# Shaping a minibinder against an excisionase family protein

The target is an excisionase family DNA-binding protein from Coriobacteriales.

Target sequence: MTYQEEIRKEVVHMVPDELNSRALAFAVAAGLPPQMAYTVSQTAKYTGLNKQTLYREHDAGRLAFVMPNGNTKGYRIKVDEVDRWMKEN

Starting binder sequence: SKENEKDLKEALKEFKKILKKSKGSMDALFDIAKKLLKKAAKKMVGRLEKKAKYMSKKEAKKELKKIRKQANELAKELLQAMHEYKESQ

Every binding verdict rests on a predicted interface, so structures and outcomes alike are computed, not measured.

## Around target Met14 and Leu19

Computationally, the binder carrying Arg68→Tyr compares unfavorably with the starting design, our first baseline. Arg68, on binder helix 3, forms a salt bridge with target Glu10 and lies against target Met14. Tyrosine cannot supply that positive charge, which may be why the variant has no reliable placement on the target.

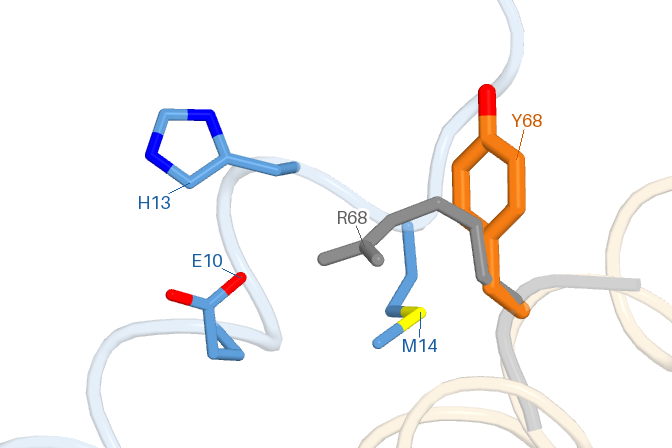
Arg68→Tyr beside target Glu10, His13 and Met14, with the old side chain gray, the new one orange and target residues blue. Each close-up shows one of several predicted models, with close polar atoms joined by dashes; the text follows the consensus of the predictions, so the two can differ.

In the prediction, Asp27→Asn with Leu37→His, both on helix 2, renders the binder stickier toward the target. Position 27 trades a salt bridge with target Arg22 for hydrogen bonds to it and gains contact with target Phe26. His37 keeps leucine's contact with target Leu19 but loses target Val15 and Pro16. Binder Met26 and Phe30 also shift onto target Phe26, so the benefit may come from a resettling of the whole patch. Both substitutions enter the baseline, their separate effects unknown.

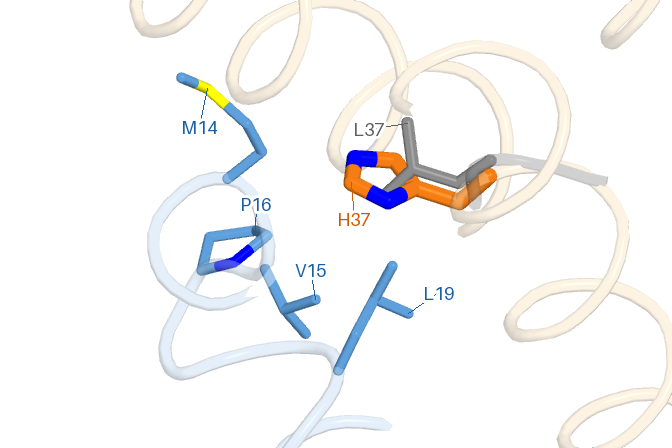
Leu37→His near target Met14, Val15, Pro16 and Leu19.

By the model's reckoning, the Phe30→Arg and Ile67→Met variant is a far weaker binder than the baseline. Binder Phe30 rests against target Leu19, Arg22, Ala25 and Phe26, while binder Ile67 meets target Met14. The variant has no dependable pose. Repulsion between the new arginine and target Arg22 is plausible, but either substitution could be responsible.

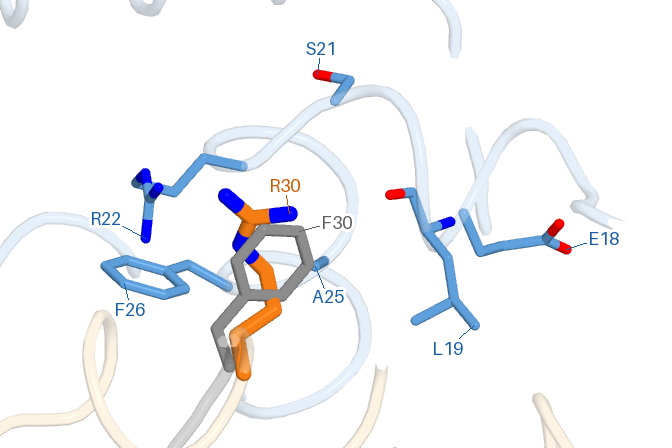
Phe30→Arg among target Leu19, Arg22, Ala25 and Phe26.

With Lys42→Trp and Leu79→Gln, computed binding compares very unfavorably with the baseline. Lys42 on helix 2 touches target Val11, and Leu79 on helix 3 nestles among target Glu18, Leu19, Ala25 and Val28. No clear binding arrangement emerges. A polar amide probably suits that largely nonpolar patch poorly, although tryptophan's bulk could also interfere.

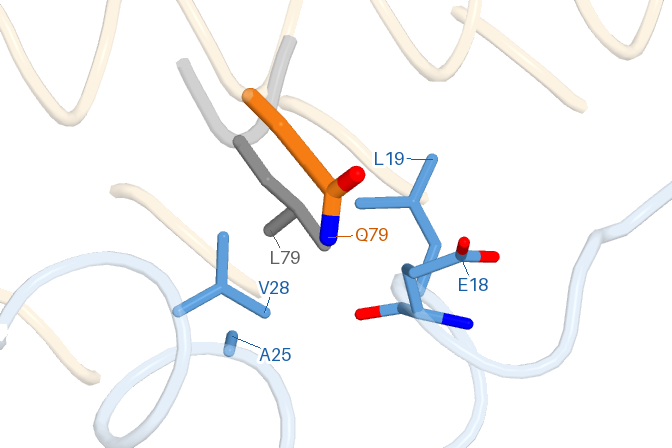
Leu79→Gln among target Glu18, Leu19, Ala25 and Val28.

## Along the target's first helix

As modelled, Leu48→Asp with Lys57→Arg leaves the binder much less sticky. In the baseline, Leu48 on helix 2 covers target Ile7 and Lys57 on helix 3 leans on target Tyr3; the variant's placement is uncertain. Arginine preserves lysine's charge, so a carboxylate beside the target's nonpolar isoleucine seems the likelier problem, though it is not tested alone.

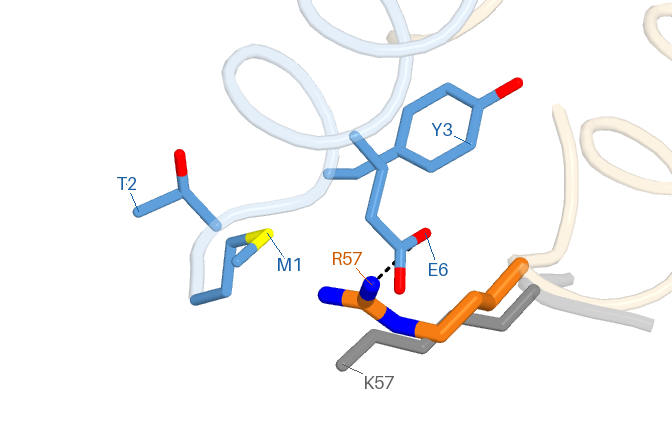
Lys57→Arg near target Met1, Thr2, Tyr3 and Glu6.

The Ile67→Phe variant is predicted to be a far weaker binder than the baseline. Ile67 on helix 3 sits against target Met14, and with phenylalanine there the model finds no convincing complex. Both side chains are hydrophobic, which suggests that shape matters: a broad, rigid ring may not fit where isoleucine does.

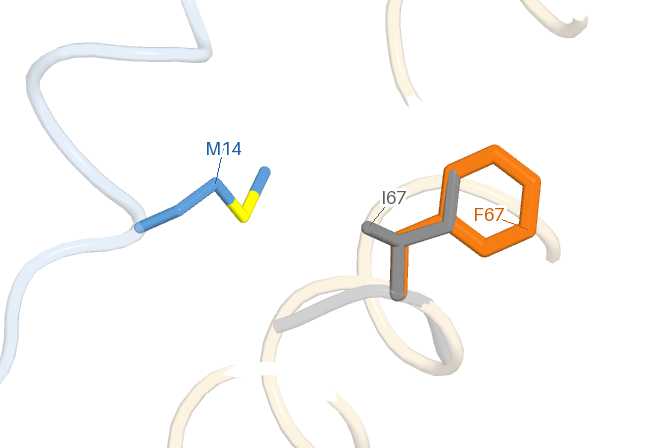
Ile67→Phe beside target Met14.

Computationally, the binder carrying Arg68→His binds less favorably than the baseline. His68 still touches target Met14, but loses arginine's salt bridge to target Glu10, along with its packing against target His13 and hydrogen bond to that residue's backbone. Histidine is shorter and mostly neutral. Read alongside the tyrosine variant, this points to a need for reach and positive charge.

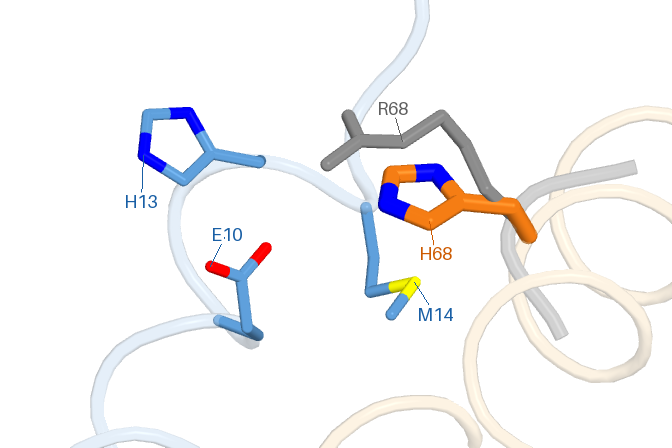
Arg68→His beside target Glu10, His13 and Met14.

## Both ends of the binding face

In the model, Ala60→Val with Lys86→Arg makes the binder stickier. These positions lie toward opposite ends of helix 3. The larger Val60 keeps target Tyr3 and reaches target Ile7, which binder Leu48 stops touching. Lys86 has no persistent partner, whereas Arg86 meets target Ala30 and hydrogen-bonds to the backbone of target Lys45 and Tyr46, a role suited to arginine's many donors. Either end could explain the gain, and both substitutions join the baseline.

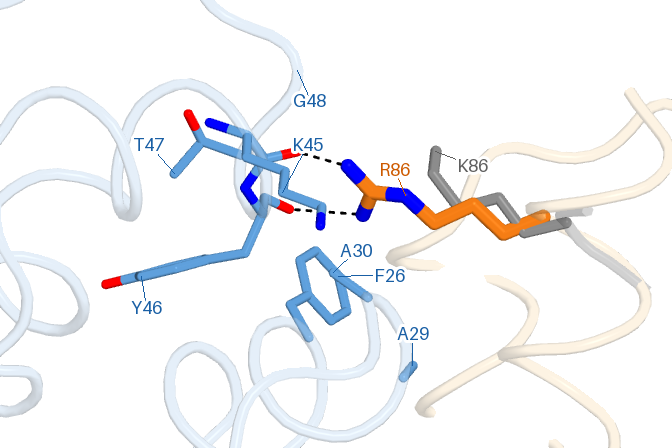
Lys86→Arg near target Ala30, Lys45 and Tyr46.

By the model's reckoning, the Phe30→Gln and His83→Arg variant is a stronger binder than the baseline. Gln30 gives up much of the ring's packing, but its amide hydrogen-bonds to target Arg22 and the backbone of target Leu19. On helix 3, Arg83 loses histidine's hydrogen bond to the backbone of target Ala29, yet stays against that residue and reaches target Gly31. Elsewhere, binder Lys34 gains a hydrogen bond to target Asn20, binder His37 meets target Met14, and binder Asn27 loses a hydrogen bond to target Arg22. Both substitutions are carried forward.

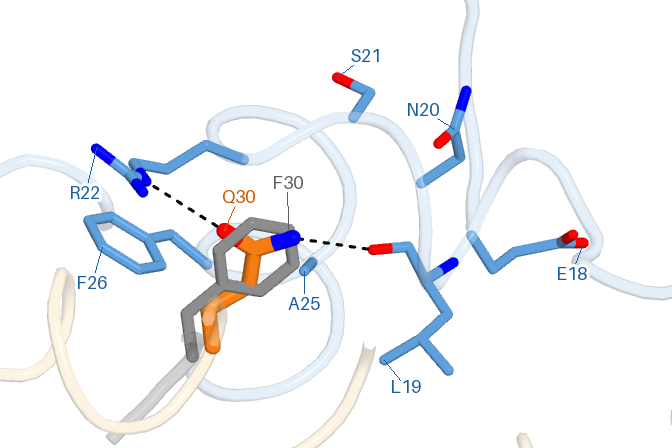
Phe30→Gln among target Leu19, Asn20, Arg22, Ala25 and Phe26.

With Met26→Pro and Asn27→Asp, predicted binding compares unfavorably with the baseline. Pro26 keeps target Phe26 and adds target Ala25 and Ala29. Asp27 stays by target Arg22, without recovering its original salt bridge, and leaves target Phe26. Although other contacts appear, binder Leu79 parts from target Ala25 and Val28. Rigid proline may shift the fit at a net cost, but the two effects cannot be separated.

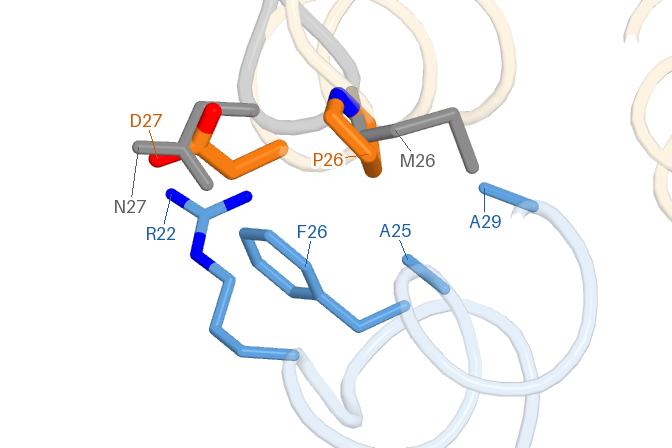
Met26→Pro and Asn27→Asp near target Arg22, Ala25, Phe26 and Ala29.

Together, Val60→Ile and Leu64→Tyr are predicted to render the binder much less sticky. Ile60 touches target Tyr3 and Ile7 just as valine does. Tyr64 keeps leucine's contact with target Glu10, adds a hydrogen bond to it and reaches target Met14, while binder Ile67 loses that methionine. The ring may be displacing useful packing; an added hydrogen bond does not guarantee improvement.

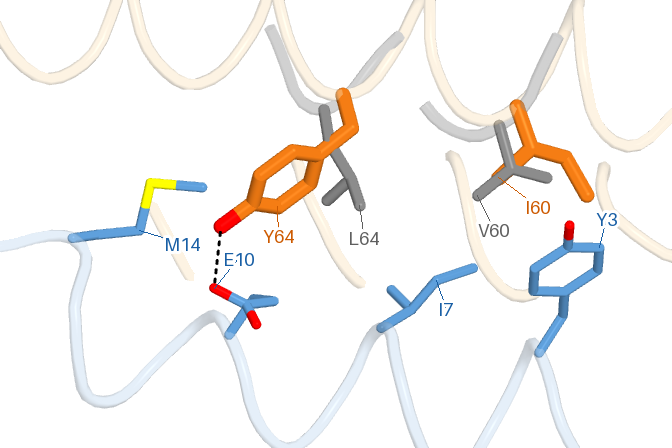
Val60→Ile and Leu64→Tyr beside target Tyr3, Ile7, Glu10 and Met14.

## Across the target from Pro16 to Gly31

The model rates the Met26→Pro and Leu79→Lys variant a far weaker binder than the baseline. Binder Met26 normally meets target Phe26, and binder Leu79 covers the patch around target Leu19, Ala25 and Val28. The variant finds no trustworthy pose. Burying lysine's charge there would probably be costly, though proline is again a possible contributor.

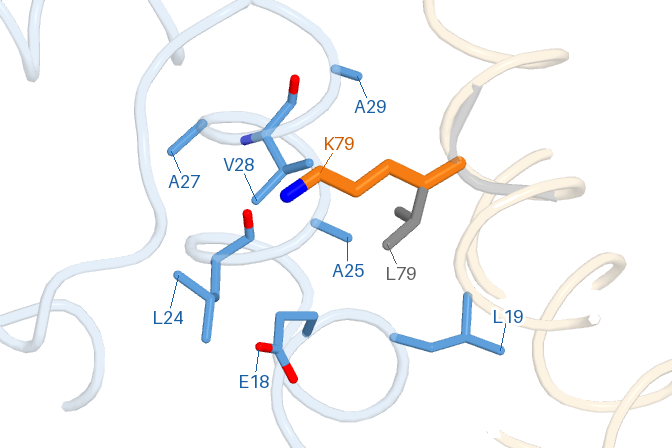
Leu79→Lys among target Glu18, Leu19, Ala25 and Val28.

Computationally, the binder carrying Lys42→His and Arg83→Glu fares far worse than the baseline. The substitutions replace the side chains touching target Val11 and target Ala29 and Gly31, respectively, and the new contacts cannot be reliably assigned. Position 83 faces the end of a target helix, where exposed backbone carbonyls may disfavor a negative charge. His42 may share the blame.

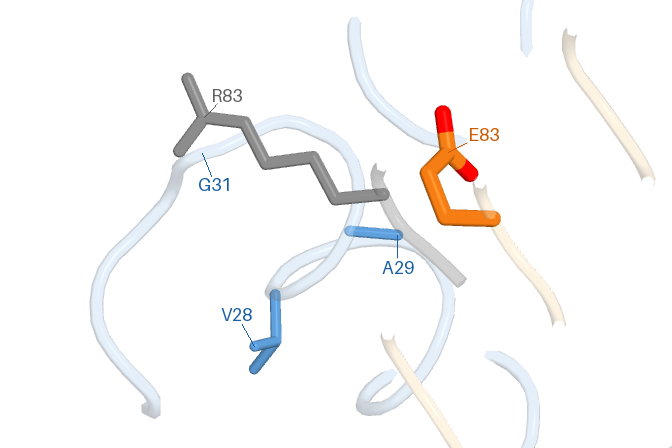
Arg83→Glu near target Val28, Ala29 and Gly31.

In the prediction, Ala75→Leu with Arg86→Gln makes the binder far less sticky. Small Ala75 on helix 3 fits against target Pro16 and Leu19, where leucine may simply lack room. Glutamine, shorter than arginine and neutral, may fail to reach the backbone of target Lys45 and Tyr46. With no settled pose, both explanations remain tentative.

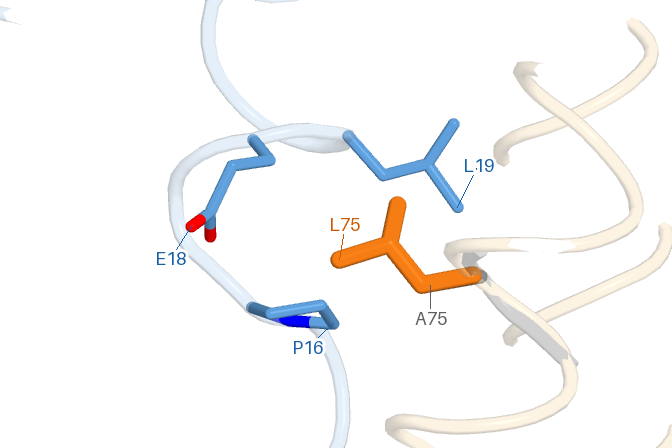
Ala75→Leu beside target Pro16, Glu18 and Leu19.

## The binder's loop and its flanking helices

By the model's reckoning, the Lys53→Phe variant is a stronger binder than the baseline. Lys53, in the loop between helices 2 and 3, has no lasting target contact, and phenylalanine only grazes target Gln4. Binder Lys34 also loses a hydrogen bond to target Asn20. These contacts do not explain the gain. Phe53 joins the baseline.

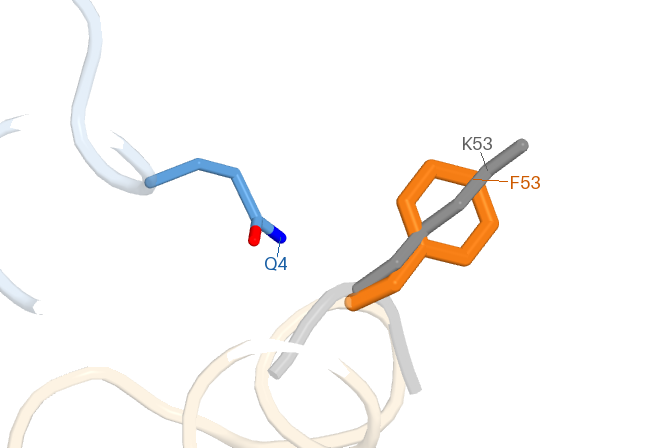
Lys53→Phe near target Gln4.

With Lys34→Thr and Leu79→Phe, computed binding compares very unfavorably with the baseline. Lys34 on helix 2 lies along target Leu19 and Asn20, hydrogen-bonding to the latter's backbone, and threonine may be too short to follow. Phe79 remains hydrophobic but could crowd leucine's niche by target Ala25 and Val28. The variant cannot be placed reliably, leaving the cause open.

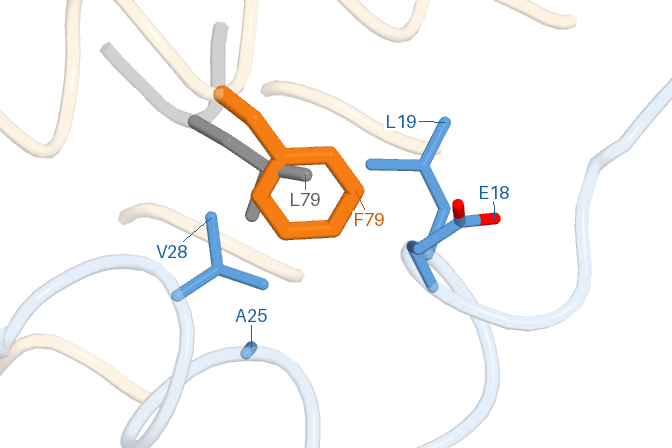
Leu79→Phe among target Glu18, Leu19, Ala25 and Val28.

As modelled, Gln30→Glu with Arg86→Tyr renders the binder much less sticky. In the baseline, binder Gln30 hydrogen-bonds to target Arg22 and the backbone of target Leu19 and Asn20, while binder Arg86 bonds to the backbone of target Lys45. The variant's position is unresolved. Glutamate might attract the target's arginine but cannot donate hydrogen bonds, and tyrosine offers only a hydroxyl, so lost donors could matter at both sites.

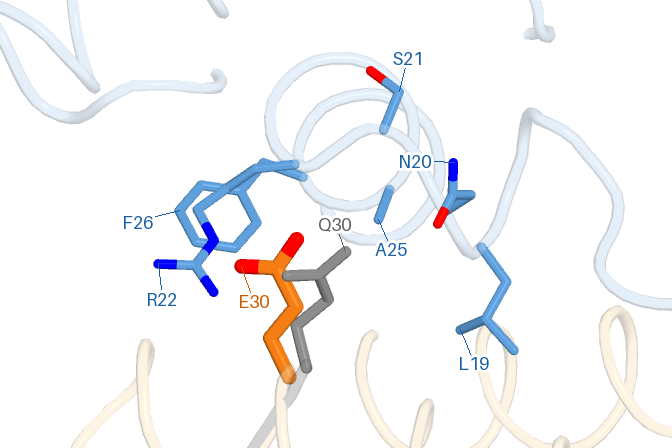
Gln30→Glu near target Leu19, Asn20, Arg22 and Ala25.

The Arg83→His variant is predicted to be a weaker binder than the baseline. Restoring histidine recovers the hydrogen bond to the backbone of target Ala29 but loses contact with target Gly31. This single reversal shows that the model prefers Arg83 in its own right, perhaps for its reach or charge. It does not settle what Gln30 contributes.

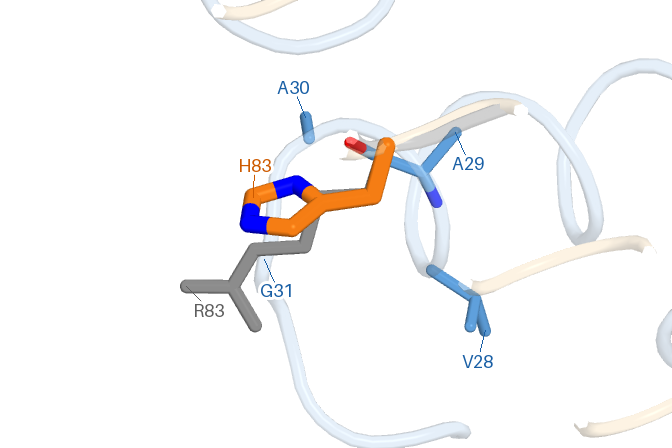
Arg83→His beside target Val28, Ala29, Ala30 and Gly31.

## The whole interface

The best design carries Asp27→Asn, Phe30→Gln, Leu37→His, Lys53→Phe, Ala60→Val, His83→Arg and Lys86→Arg. It is predicted to bind far better than the starting design, and its interface is modelled with confidence.

Final binder sequence: SKENEKDLKEALKEFKKILKKSKGSMNALQDIAKKLHKKAAKKMVGRLEKKAFYMSKKEVKKELKKIRKQANELAKELLQAMREYRESQ

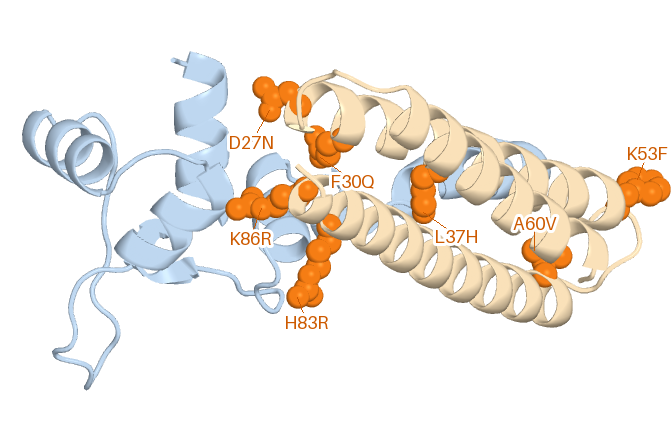
The final complex, with the target pale blue, the binder pale orange and side chains that differ from the start as orange spheres.

The predictions favor a closely fitted nonpolar center. Binder Ala41, Val45, Ile67 and Ala71 surround target Met14, binder Ala75 and Leu79 cover target Leu19 and its neighbors, and binder Val60 meets target Tyr3 and Ile7. Small or aliphatic side chains appear to suit these sites. Phenylalanine at 67 is strongly disfavored. So are variants with added bulk at 64 or 75, or a polar, charged or aromatic residue at 79, though each includes a second substitution.

Around that center, the predictions favor hydrogen-bond donors with enough reach: binder Arg68 for target Glu10, binder Gln30 and Lys34 for the backbone around target Asn20, and binder Arg86 for the backbone of target Lys45. They also favor arginine at binder position 83, beside target Ala29 and Gly31. Binder Asn27 and His37 are supported only as a pair, and Phe53 helps for no evident reason. Among the polar positions, the clearest evidence is for keeping arginine at 68 and 83 and avoiding shorter or uncharged replacements.